Reading the edits to a minibinder against a DUF6924 protein

How does a small protein grip a surface where oily side chains lie among aspartates, asparagines and exposed loop backbone? Covering the oily groups is favorable, but each polar group that loses its water needs a new partner. This is the problem posed by a site on a DUF6924 domain-containing protein from Alphaproteobacteria, the target of a helical, 74-residue minibinder.

Target sequence: MIPIDGDRTPLVRTDFSNDRAWERVIEAVSKPSVDGFLANLNPVNDHRYDNADPFKLAEEADANTNVALIVIADSRTMIEPQMPLLCVDPIPPGGQFRCIPAELWGVENNVSLANMDFSEFASAVEADGVFRGFQD

Starting binder: RLTREERKELRLRELEENPELVAEVEEAFDAALEETGDIEEALILFFREAQQSDDPEYRQAAGFLYFGKRLFAR

Backbone model:
């Protein structure tokens, strides 16, 4: 079960092949936006989630918690230079998109506060499925 | 199980039932507006300070009432 830390959004590590890559992810998501905003995260660095299925994590969270967003650092996150994090909607009908760490603050802040819908970010991804900010 | 819209409606009703918290949030925004003299700058200052709060209910109220579309409506 994903540990719950108040109103914080879980950032779940699912690839354990490279601790330095994980450390870079943590450093990147800890960097404030230009206006000083941060994603409000609970990092989960626990081997029990090694290679975990994001759909099963979403089902577990939806069944046992009221979290509105799950963020996953998986193998693609660890390998690619832009560290695209997997954002998962635990609320039916579900959904997924990728987000670079520099833009995670906006996704997390707005979705967790119910200020914007998950789909508003999912529909704004670039052609490769990665959200890099709103282009308008 | 609640949809995202139902969760928004529930949170709005919870704030309506907690006028002291709403007043605290509104006073903080008013103070930021007085200090900066500009609505956009006030929202930025207000949210940076709200994110520093130790009270998750305050952070959620501040975000729900003022964040997001108000900051992104330019």

Every structure and every effect on binding here is a computed estimate, and none has been measured. Each variant is made by editing the running best, which at first is the starting binder.

In your view, is K to Q at position 8, in the binder's first helix, a gain or a loss for predicted binding? Seemingly neither. The edit removes a positive charge but keeps a polar side chain. Neither binder settles reliably on the target, so there are no contacts to compare, and the starting binder remains the running best.

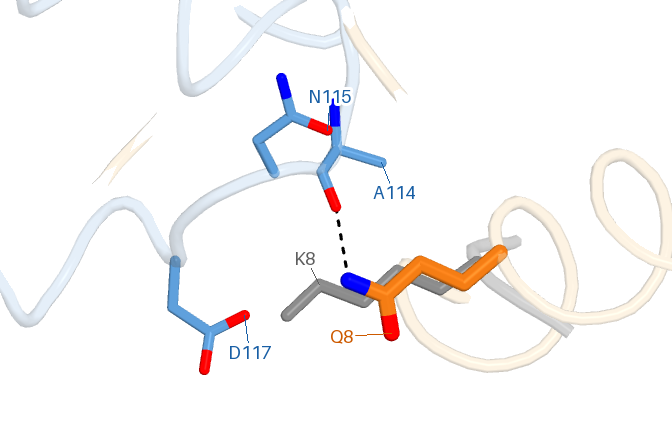
K to Q at position 8, with the old side chain in gray, the new in orange, and target A114, N115 and D117 in blue. Here and below, any dashes link polar atoms that lie close in one sampled model; the discussion ignores those that don't recur across predictions.

True or false: K to R at position 8 with E to F at position 14 leaves predicted binding about the same? False; the variant is predicted to bind worse. One first-helix edit keeps a positive charge, while the other trades an acid for an aromatic ring. The binder's placement stays uncertain, and neither edit can be blamed alone.

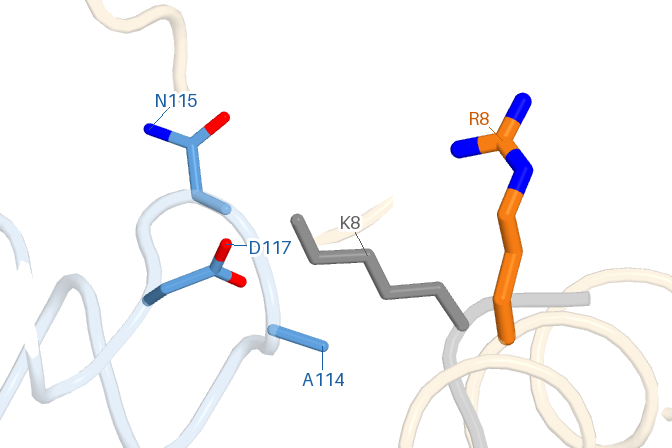
K to R at position 8, with target A114, N115 and D117.

Does R to Y at position 4 hurt modelled binding? Yes, it is predicted to. A flexible, charged side chain in the first helix becomes a stiffer, neutral one. Losing a positive charge could matter against an acidic target, but there is no dependable complex to confirm this.

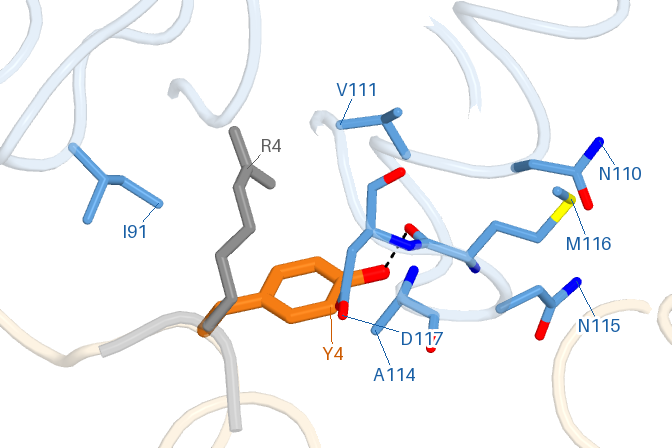
R to Y at position 4, with target residues including I91, V111, A114 and D117.

Does predicted binding get worse or better with R to P at position 4 and K to F at position 8? Worse, most likely. Both edits remove positive charge, and proline can disturb a helix. These are only possible reasons, since the binder still has no clear position on the target.

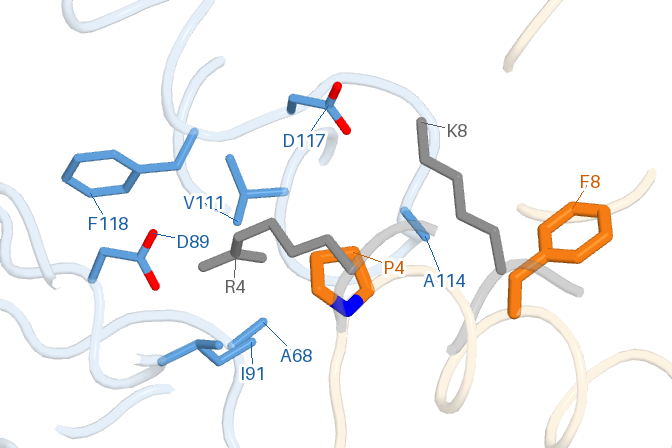
R to P at position 4 and K to F at position 8, with target residues including D89, I91, A114 and F118.

Do I to E at position 44 and F to V at position 47 together raise predicted affinity? No, they reduce it. In the third helix, an oily side chain becomes an acid and a large ring becomes a small branch. That plausibly leaves less hydrophobic surface to bury, though no reliable contacts show it.

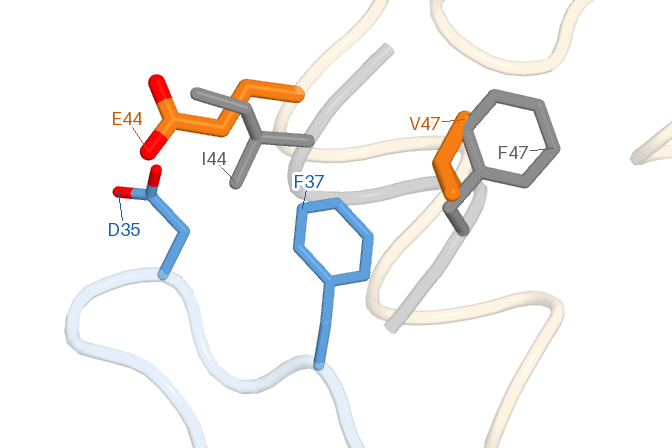
I to E at position 44 and F to V at position 47, with target D35 and F37.

How would you rate R to I at position 4 with K to Y at position 8 for predicted affinity: positive, negative or null? Negative, most likely. Placement is again unresolved. Every variant so far that replaces binder R4 has lost ground, which suggests the arginine is useful, although only the tyrosine edit at position 4 tests that alone.

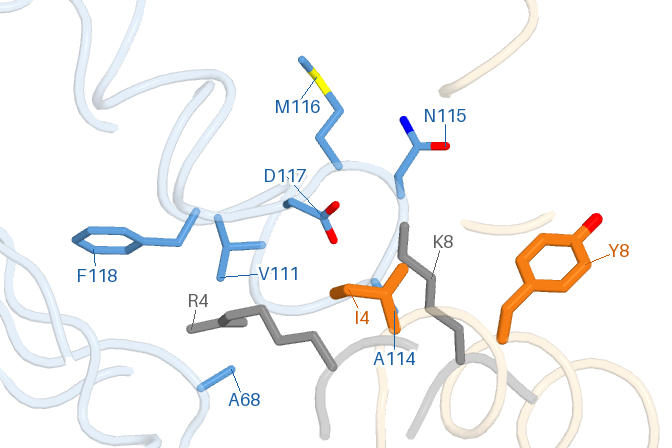
R to I at position 4 and K to Y at position 8, with target residues including V111, A114, M116 and F118.

Would you call R to I at position 11 a gain or a loss for predicted binding? Seemingly a wash. With no settled interface before or after, this first-helix position shows no preference between a charged side chain and an oily one. The starting binder is still the running best.

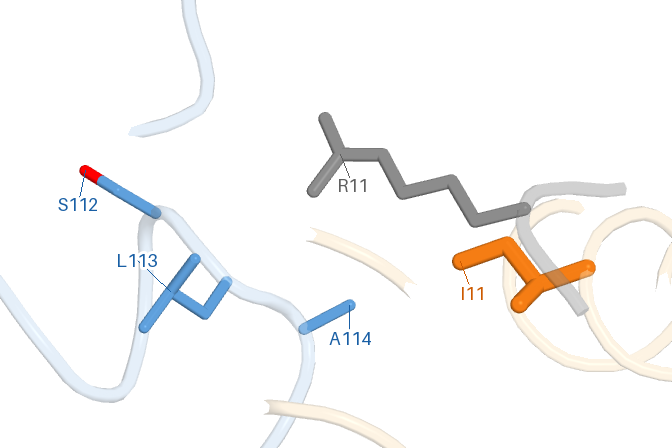
R to I at position 11, with target S112, L113 and A114.

True or false: the variant with Q to D at position 60 and the running best are predicted to bind about equally? False; the variant is predicted to bind better, and it becomes the running best. The binder now takes a definite position, with its D60, in the fourth helix, just brushing target D7 and L113. Such faint contacts, one with another acid, do not explain the gain.

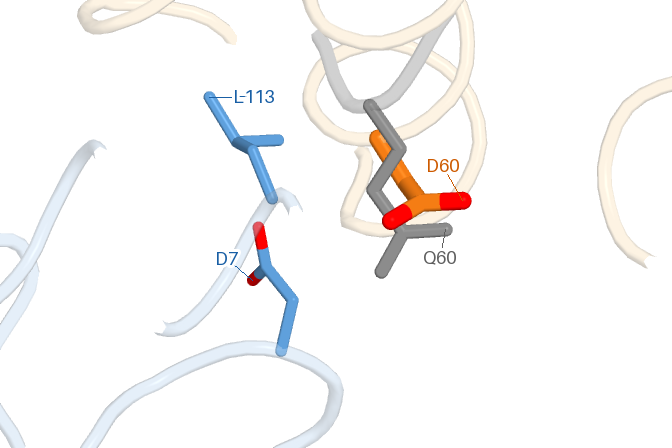
Q to D at position 60, with target D7 and L113.

Does R to G at position 1 hurt predicted binding? No, it helps greatly. In the binder's opening loop, the arginine only grazes target P92, whereas the glycine lightly meets target D62. Shedding a bulky side chain may let this end of the chain settle more comfortably, though the contacts are slight for so large an effect. The running best now carries G1 and D60.

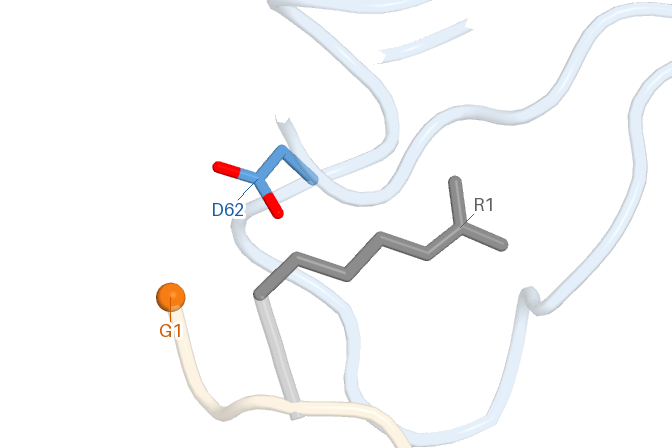
R to G at position 1, with the old binder laid onto the new pose and target D62 drawn.

Can you tell whether modelled binding gets worse or better with G to K at position 1 and R to Y at position 11? Far worse, most likely. In the running best, binder R11 hydrogen-bonds to the backbone of target S112 and rests against target L113, while binder G1 lies near target D62. The variant loses its defined placement altogether. Renewed bulk at the tip, loss of the arginine, or both could be responsible.

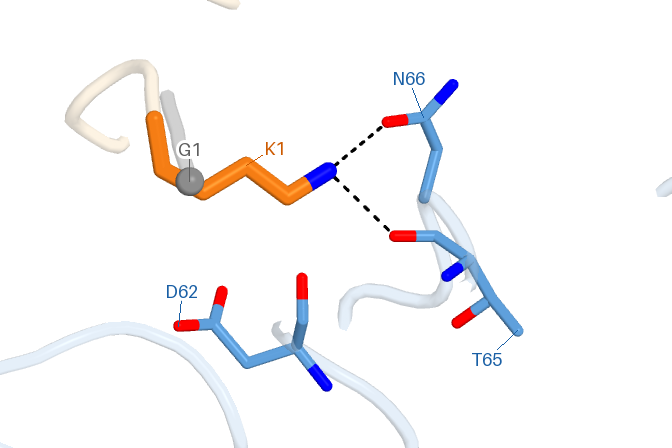
G to K at position 1, with target D62, T65 and N66.

Is R to L at position 11 predicted to be a gain-of-affinity edit? No, computed affinity falls sharply. Leucine is oily enough to suit target L113, but its side chain cannot donate a hydrogen bond to target S112, and the binder's placement becomes uncertain again. Isoleucine was harmless here earlier, presumably because that binder had no settled interface to lose.

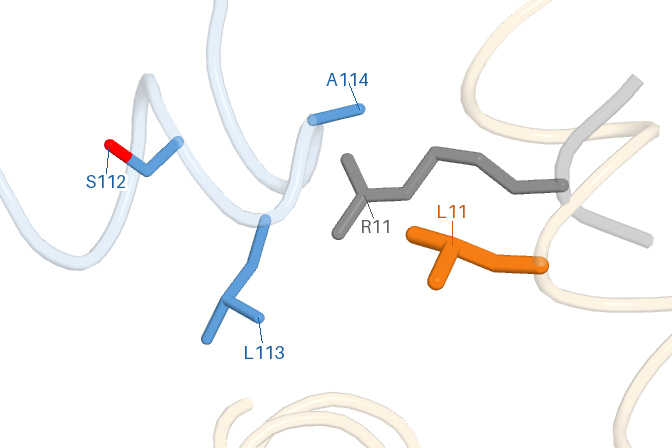
R to L at position 11, with target S112, L113 and A114.

Is F to Y at position 47 positive, negative or null for predicted affinity? Negative, most likely. Binder F47 nestles against target F37, N109 and L113. Tyrosine keeps the contact with F37 and hydrogen-bonds to N109, but gives up L113, while binder F64 leaves target A114. New packing by binder Q51 and Y66 on target F37, and by binder D60 on target L113, does not compensate. The hydroxyl probably disturbs a snug hydrophobic fit.

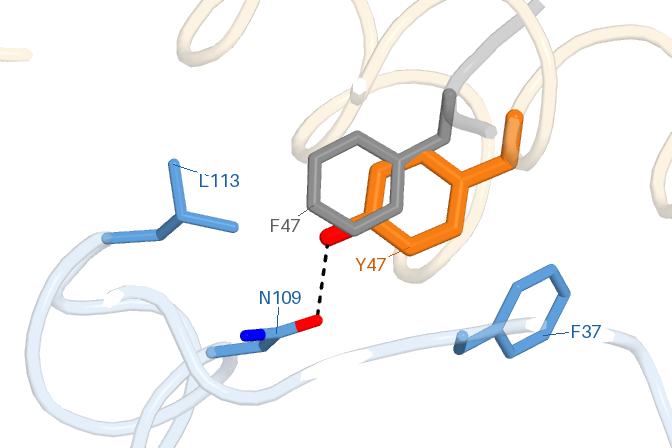
F to Y at position 47, with target F37, N109 and L113.

Is F to Y at position 64, in your view, a gain or a loss for modelled binding? Seemingly a large loss. This fourth-helix ring moves from target A114 to target L113. Binder R11 loses its bond to target S112, binder F47 leaves target L113, and binder R48 leaves target F37. Binder D60 also nears the like charge of target D7. Making room for the hydroxyl appears to shift the whole interface.

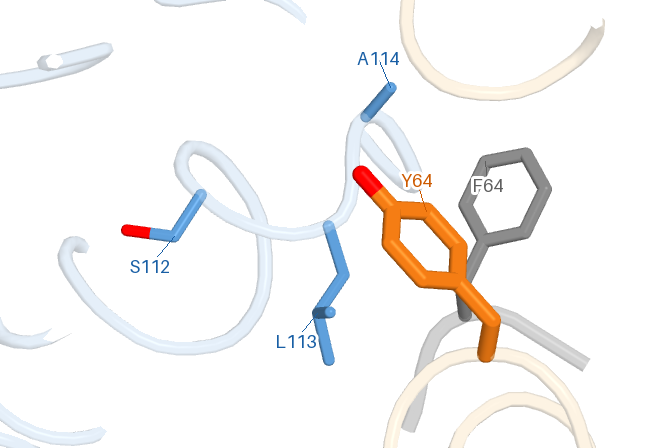
F to Y at position 64, with target S112, L113 and A114.

True or false: R to E at position 70 leaves predicted binding about equal to that of the running best? False; the variant is predicted to bind far worse. The arginine, in the binder's closing loop, only skims target N115, and the glutamate finds no lasting partner. Binder F64 slips from target A114 to L113 and binder R48 leaves target F37, although binder R4 and K69 gain contacts with target V111 and M116, respectively. Added negative charge plausibly suits this acidic target poorly.

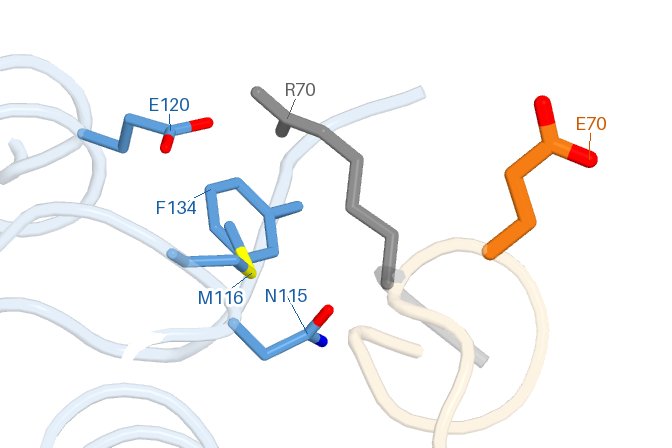
R to E at position 70, with target N115, M116, E120 and F134.

Does E to R at position 57 hurt predicted binding? Yes, severely. Neither side chain holds a contact with the target, so any effect from this fourth-helix position seems indirect. Binder F47 loses target L113, binder F64 moves from target A114 to L113, and binder D60 approaches target D7, while binder Q51 gains target F37. Adding positive charge is evidently no general recipe, even against an acidic surface.

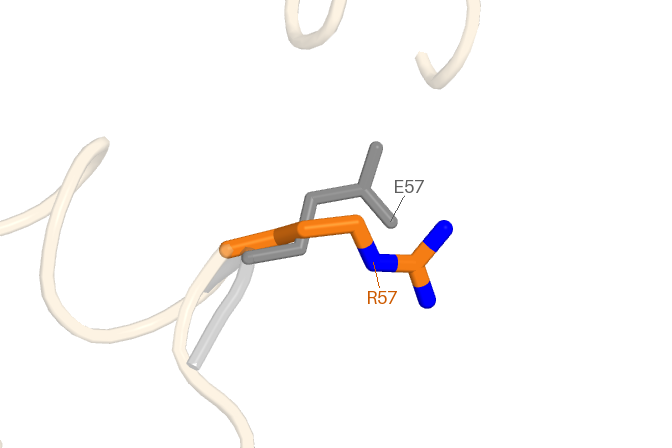
E to R at position 57, with no target residue close enough to be drawn.

Does predicted binding get worse or better with E to A at position 27 and L to K at position 71? Better, most likely, and the variant becomes the running best. Neither position, in the second helix and closing loop respectively, steadily touches the target before or after. The binder's tail, however, gains a hold: its A73 backbone hydrogen-bonds to target N110, and its R74 lies against target F134 and forms a salt bridge with target D136. The edits may help reposition the tail, but neither can be credited alone.

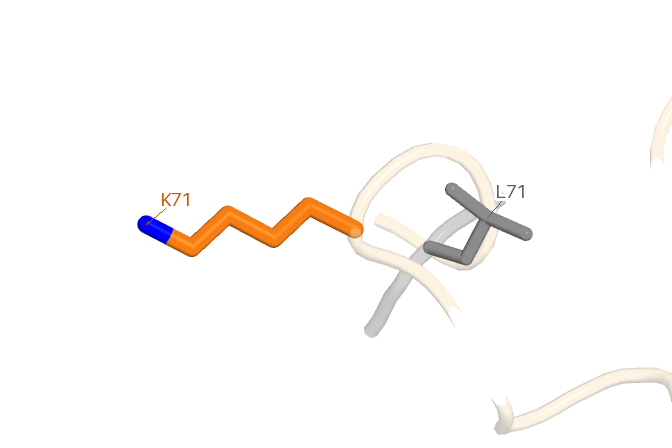
L to K at position 71, with no target residue close enough to be drawn.

This variant is the overall best, and it is predicted to bind far better than the start. It carries R to G at position 1, E to A at position 27, Q to D at position 60 and L to K at position 71.

Final binder: GLTREERKELRLRELEENPELVAEVEAAFDAALEETGDIEEALILFFREAQQSDDPEYRDAAGFLYFGKRKFAR

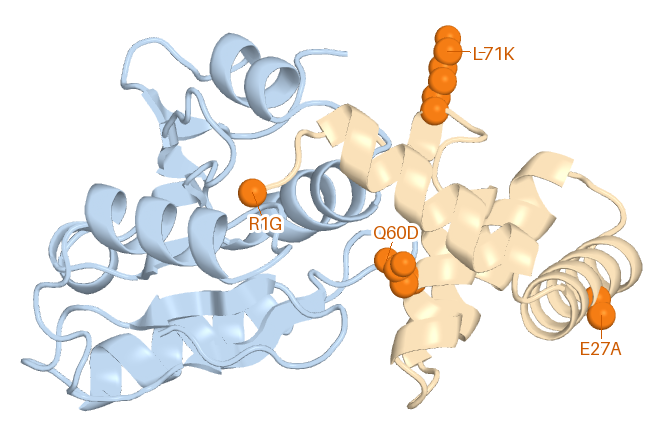
The whole final complex, with the target in pale blue, the binder in pale orange, and side chains that differ from the start as orange spheres.

What, then, does this target want? The predictions favor a hydrophobic center, with binder I44, F47, F67 and F72 gathered around target F37, binder F47 and F67 also covering target L113, and binder F64 on target A114. Phenylalanine is preferred to tyrosine at both 47 and 64.

Around that center, they favor hydrogen-bond donors for the target's exposed backbone, supplied by binder R7, R11, R48 and Q51. They also favor arginines facing aspartates: binder R4, R59 and R74 pair with target D89, D7 and D136, respectively. Of these polar residues, only R4 and R11 are tested by edits.

Glycine is favored at binder position 1, where the final backbone hydrogen-bonds to that of target D62, as are aspartate at 60 and the pairing of alanine at 27 with lysine at 71. The predictions argue against replacing binder R4, replacing R11 once the interface has formed, stripping hydrophobic bulk from 44 and 47 together, and reversing the charge at 57 or 70, even though those last two have little or no direct contact with the target.